Target (a putative redox protein): MYSDRHFIYADEPEDLGGTNEGMAPGALLLASLGTCTAITIRMYADRKEFNLEFIRIELAICKEKDMNEATVITRKIELTGELTGEQHDRLMQIADKCPIHKILSNPIKINNKA

Starting design (a 73-residue minibinder): GKIFPVLLMTKDGKRPLFSVTLSDDEEIRKKQIDRVAKRILDKYRKLNEMAIVIFADEEGRVFVFALKPEPHN

The two are predicted to dock like this:
Amino acid sequence: MYSDRHFIYADEPEDLGGTNEGMAPGALLLASLGTCTAITIRMYADRKEFNLEFIRIELAICKEKDMNEATVITRKIELTGELTGEQHDRLMQIADKCPIHKILSNPIKINNKA
Amino acid sequence: GKIFPVLLMTKDGKRPLFSVTLSDDEEIRKKQIDRVAKRILDKYRKLNEMAIVIFADEEGRVFVFALKPEPHN
């Protein structure tokens, strides 16, 4: 039943690090993960009839000083609603099921095609 | 503070909704962003099944918001 989603985008002014052309590439990566996470949680909550009212997700890439260390993406999820502790914990587990999360958690090959 | 246009992206394209002035104070700005996101989503929860609001700040952080749609006949 839910085939489309709607996005609202706002960027900061240039002098505060915003872009004239929208999101920087790294922010686009994080937005993809955050959107996928929110949709996955929302769909599960609706299917199980949990009373989840509001999803807030904050994402960032942590820069690594050592080239041998993995890039860390931090994802802070805040869920608001009439949720039991068990329901809340379940939704947090479901966040890991989003397809973008799975892609980013596995080795990736990028092949150039002619 | 700075003035930001707030854009709505729909199946029909982009359109401006309004502008916001955001504080230079980090904690106040986060609260302002949360409040703006909830106001936008609350409007669309009555009309759409799902809407998502996205903000990106100058430090590369991204905030994603979703609100439960209201049932309607």

The site combines an exposed strand edge, target E53 to A60, with a neighbouring helical face that includes target A27, L30, A31, G34, I39 and R42. Binder residues 62 to 68 run along that edge, pairing through backbone hydrogen bonds. Binder V62 and V64 point toward the helix, while F63 and F65 lie against the target strand's side chains. In the starting pose, other binder strands also pair with target H6 to A10. All structures and outcomes here are computed predictions, not lab measurements.

## Mutant 1: V6->I

With V6->I, predicted binding is essentially unchanged. Binder V6 only grazes target I8 and Y9. In a shifted pose, the isoleucine rests on target M23 while binder A56 leaves it, so the changes may simply offset each other. The starting sequence remains the working design.

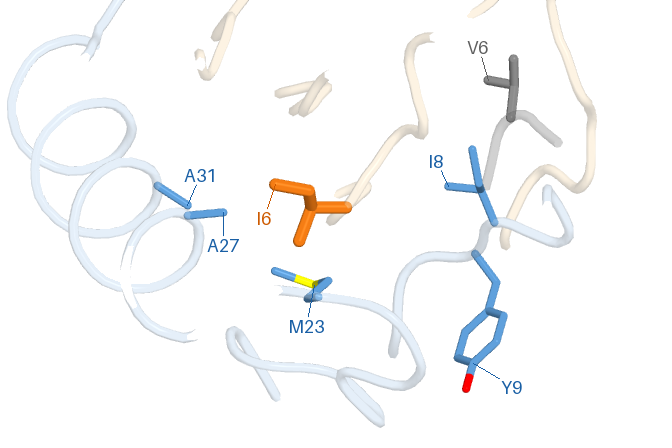
V6->I near target I8, Y9 and M23, with the old binder overlaid on the new pose (old side chain gray, new one orange, target residues blue). The close-ups each come from a single predicted structure, whose polar contacts are dashed; the text counts only contacts that most of the models share.

## Mutant 2: V62->W

V62->W is predicted to impair binding. The valine nestles against target A27, L30 and A31, whereas the tryptophan mutant cannot be placed reliably. An indole is probably too bulky for this spot, and V62 stays.

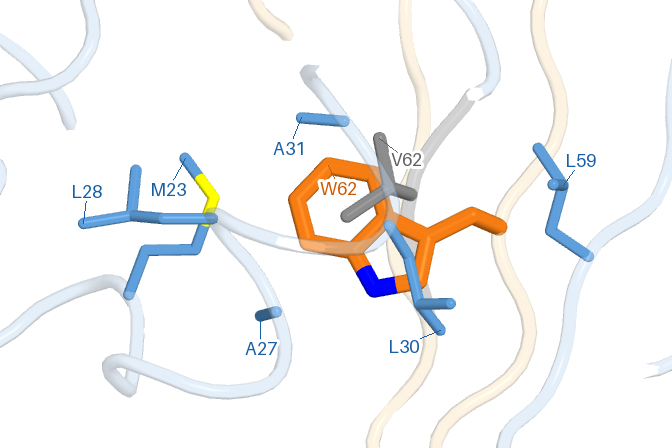
V62->W with target A27, L30, A31 and L59.

## Mutant 3: F18->P

F18->P gives a large predicted gain. Neither residue makes steady contact with the target from this binder loop. The pose shifts, however, bringing binder I52, I54 and V64 onto target T35, while binder I54 leaves target A31 and binder D34 stops packing against target R56. Proline restricts the backbone, so it may act indirectly through loop shape. This becomes the working design.

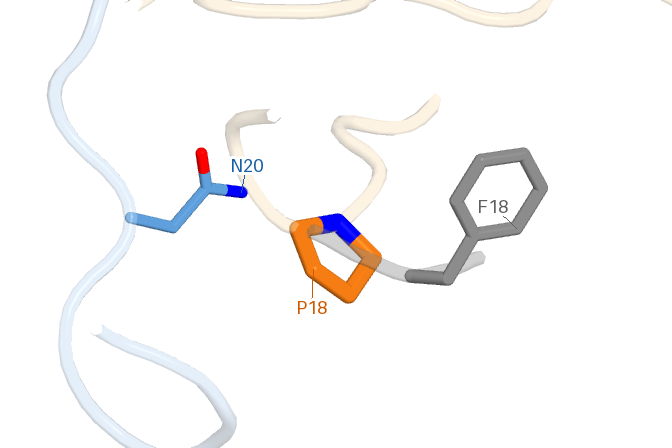
F18->P near target N20, with the old binder overlaid on the new pose.

## Mutant 4: F63->Y

Predicted affinity decreases with F63->Y. Both rings lie against target E58, and the added hydroxyl gains no hydrogen bond to the target. The two contacts lost with P18 return, but binder I54 leaves target M23 and binder K68 leaves target L52. That rearrangement may be the cost, and F63 is kept.

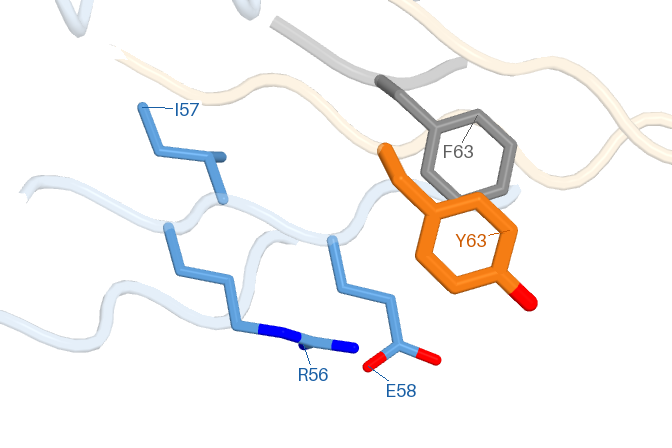
F63->Y beside target R56, I57 and E58.

## Mutant 5: L7->M and K38->R

Together, L7->M and K38->R leave predicted binding about the same. Binder strand position 7 still touches target M23, and binder helix position 38 still leans on target F54. Both replacements preserve the side chain's character, which may explain the tolerance, although contacts elsewhere with target I39 and L52 drop out. Neither is carried forward.

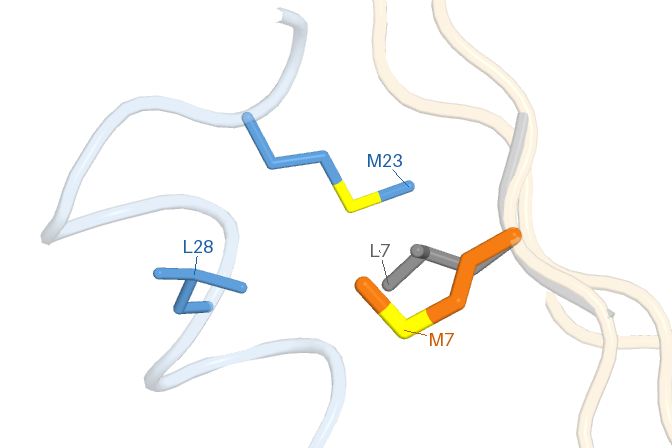
L7->M near target M23 and L28, with the old binder overlaid on the new pose.

## Mutant 6: V62->M and L67->I

Combining V62->M with L67->I produces a large predicted loss. Methionine keeps valine's contacts and adds packing against target L59, while binder position 67 stays on target F54. Elsewhere, binder P5, I52 and I54 come away from target G22, T35 and M23, respectively. The longer methionine may push the binder out of position, but its effect cannot be separated from that of I67. Both are dropped.

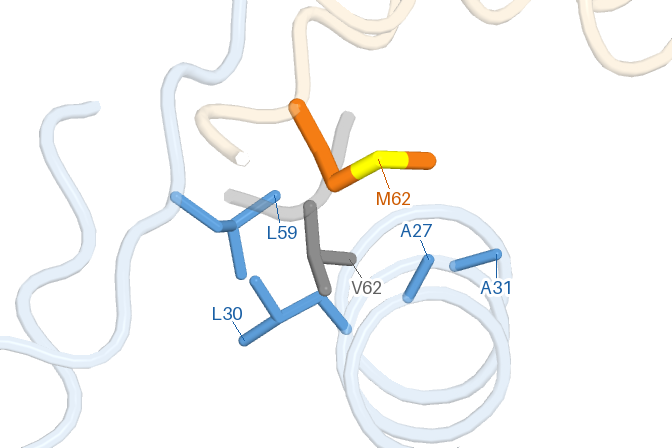
V62->M among target A27, L30, A31 and L59.

## Mutant 7: V64->R

V64->R makes the design far less likely to bind, by the model. Binder V64 sits against target G34 and T35, with its backbone paired to target I57. With arginine, no dependable pose emerges. A long, charged side chain probably finds neither room nor water this close to the helix, so valine remains.

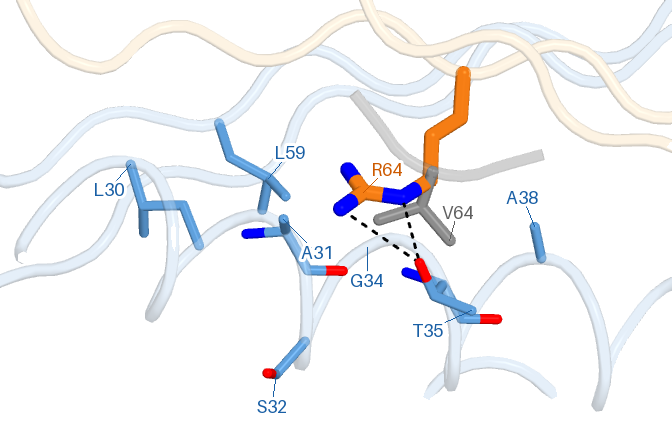
V64->R with target A31, G34, T35 and A38.

## Mutant 8: F65->D

Predicted binding is sharply reduced by F65->D. The binder's ring covers target F54 and R56, and the mutant's placement is uncertain. An acid next to an arginine can look attractive, but aspartate likely cannot replace that broad packing surface, and it is also a poor strand former. The working design keeps F65.

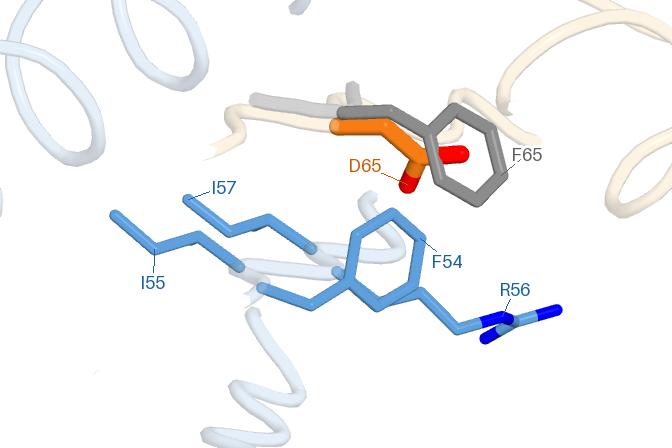
F65->D beside target F54 and R56, with the mutant overlaid on the earlier design's pose.

## Mutant 9: F65->Y and K68->P

The pair F65->Y and K68->P is predicted to impair binding. Tyrosine preserves the ring contacts and adds a hydrogen bond to target R56. Proline still touches target L52 and E53, but loses lysine's backbone hydrogen bond to E53, and binder P69 takes over the contact with target R42. Since proline has no backbone NH, a frayed end to the strand pairing is a plausible cause, though neither replacement is tested alone. Neither is kept.

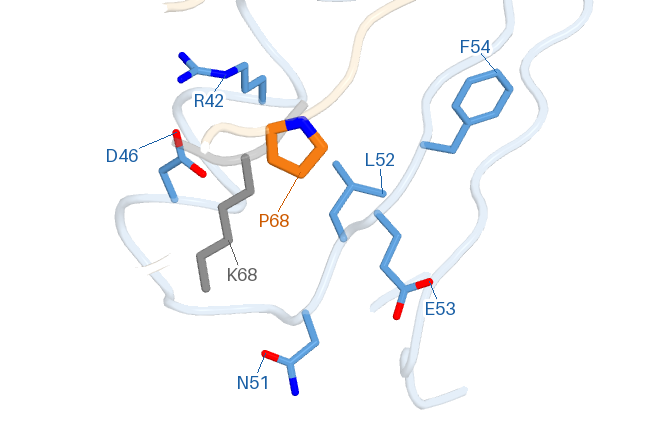
K68->P near target R42, L52 and E53.

## Mutant 10: V62->I

Predicted affinity decreases steeply with V62->I. Isoleucine meets the same target residues, A27, L30 and A31, and keeps the backbone bond to target L59. Yet the binder shifts: its P5 leaves target G22, and its I54 leaves target M23 and T35. The fit seems tight enough that one extra carbon disturbs packing elsewhere. V62 is retained.

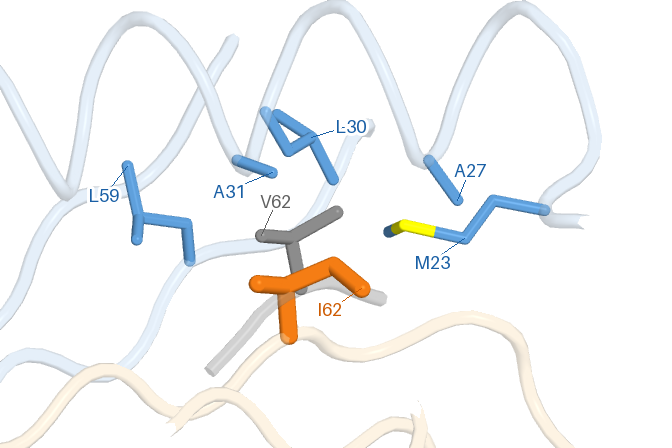
V62->I with target M23, A27, L30 and A31.

## Mutant 11: V6->L

V6->L brings a large predicted loss. In the working design, binder V6 just brushes target M23, while leucine has no steady target partner. Binder P5 and I54 lose the same contacts as in the previous mutant, and binder K30 gains a salt bridge to target E78. Isoleucine is tolerated here in the starting design, so this strand may prefer a beta-branched residue. Valine stays.

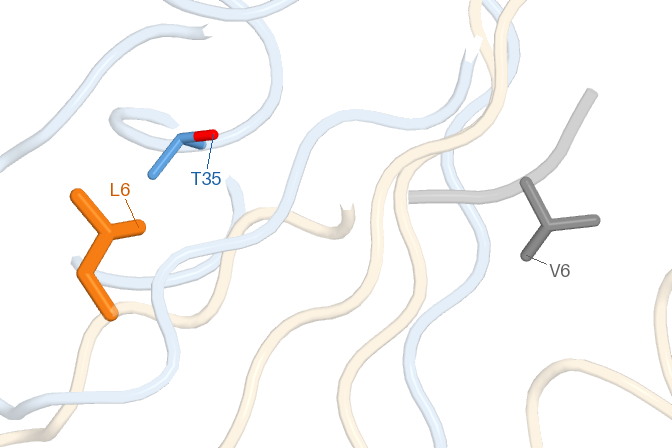
V6->L with target T35, with the old binder overlaid on the new pose.

## Mutant 12: K14->V

K14->V is predicted to improve binding. Neither side chain steadily touches the target, and although the pose moves, the contacts do not explain the gain. Valine favors strands and might steady the one it occupies in the binder. V14 joins P18 in the working design.

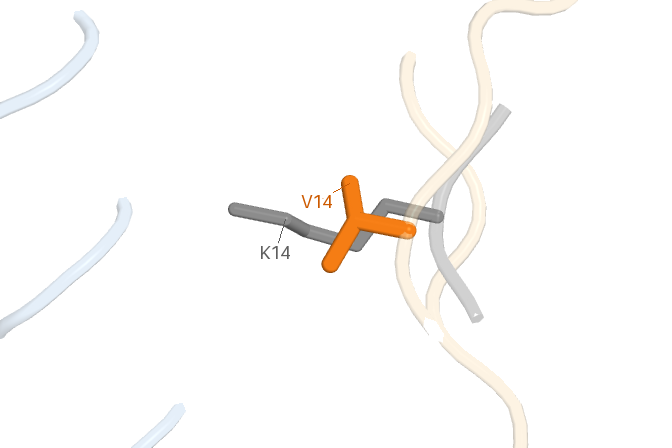
K14->V on the binder, with no target residue close enough to draw.

## Mutant 13: S19->A and F55->Y

With S19->A and F55->Y, predicted binding is reduced. Binder loop residue S19 hydrogen bonds to the backbone of target T19, whereas alanine has no hydroxyl and only skims target N20. At binder position 55, either ring makes marginal contact with target M23. The missing hydrogen bond is the likelier cause, though the pair leaves that unproven. Both are set aside.

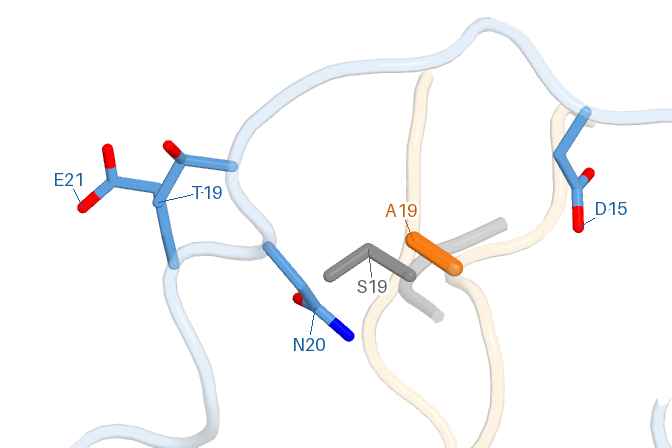
S19->A near target D15, T19, N20 and E21.

## Mutant 14: V62->E

By the model, the V62->E mutant is much less likely to bind. Glutamate retains valine's contacts and even adds a hydrogen bond to the backbone of target A31. That probably does not repay the cost of putting a larger, charged group among the nonpolar target residues A27, L30 and A31. The working design is unchanged.

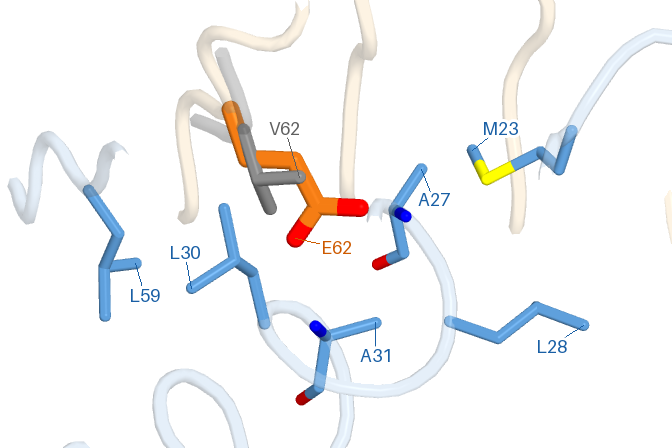
V62->E among target A27, L30, A31 and L59.

## Mutant 15: F55->M and A66->N

Predicted affinity increases with F55->M and A66->N. Binder position 55 still only grazes target M23. Asparagine keeps alanine's packing and backbone bond with target I55, and adds a hydrogen bond to target R42. Binder R45 gains a salt bridge to target E53, and binder D34 and L67 settle against target R56 and E53, respectively, while binder K68 leaves target L52. The bond to R42 is a plausible contributor, but neither replacement is isolated. Both enter the working design.

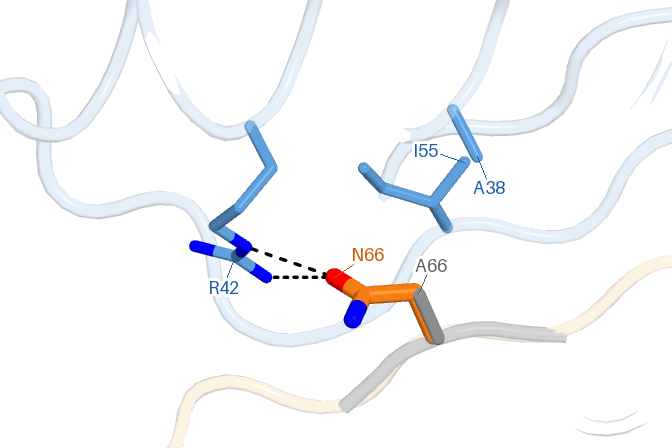
A66->N with target A38, R42 and I55.

## Mutant 16: R39->K and N66->Q

R39->K with N66->Q leaves predicted binding roughly unchanged. Binder helix position 39 has no steady target contact either way. Glutamine preserves the interactions with target I55 and the hydrogen bond to target R42, adding some packing against that arginine. Either amide therefore seems to suit position 66. The working design stays as it is.

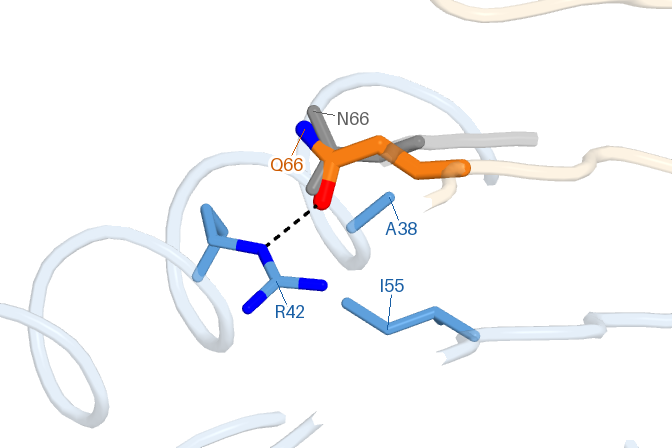
N66->Q with target A38, R42 and I55.

## The final design

The best design overall is mutant 15, which carries K14->V, F18->P, F55->M and A66->N. Its predicted binding is greatly improved over the start, and its interface is modelled with confidence.

Final sequence: GKIFPVLLMTKDGVRPLPSVTLSDDEEIRKKQIDRVAKRILDKYRKLNEMAIVIMADEEGRVFVFNLKPEPHN

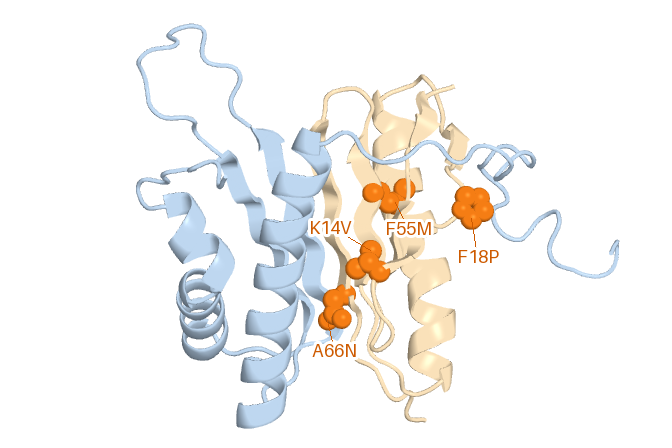
The final complex, with the target pale blue, the binder pale orange and side chains that differ from the start as orange spheres.

## What this target wants

The predictions favor a binder strand whose positions 62, 64, 66 and 68 pair with the backbone of target L59, I57, I55 and E53. Facing the target helix, they favor compact valines at 62 and 64, and apparently an amide at 66 that reaches target R42. On the other face, phenylalanines at binder 63 and 65 cover target E58, F54 and R56.

Around that strand, the favored pose keeps binder P5, I52 and I54 against target G22, M23, T35 and I39, with salt bridges from binder D34 and R45 to target R56 and E53. Binder P18 and V14 improve predicted binding without steady contact of their own.

The predictions argue against larger or charged residues at binder 62 and 64, tyrosine at 63, aspartate at 65 and leucine at 6. More tentatively, since the evidence comes from paired replacements, they favor keeping the hydroxyl at binder 19 and avoiding proline at 68.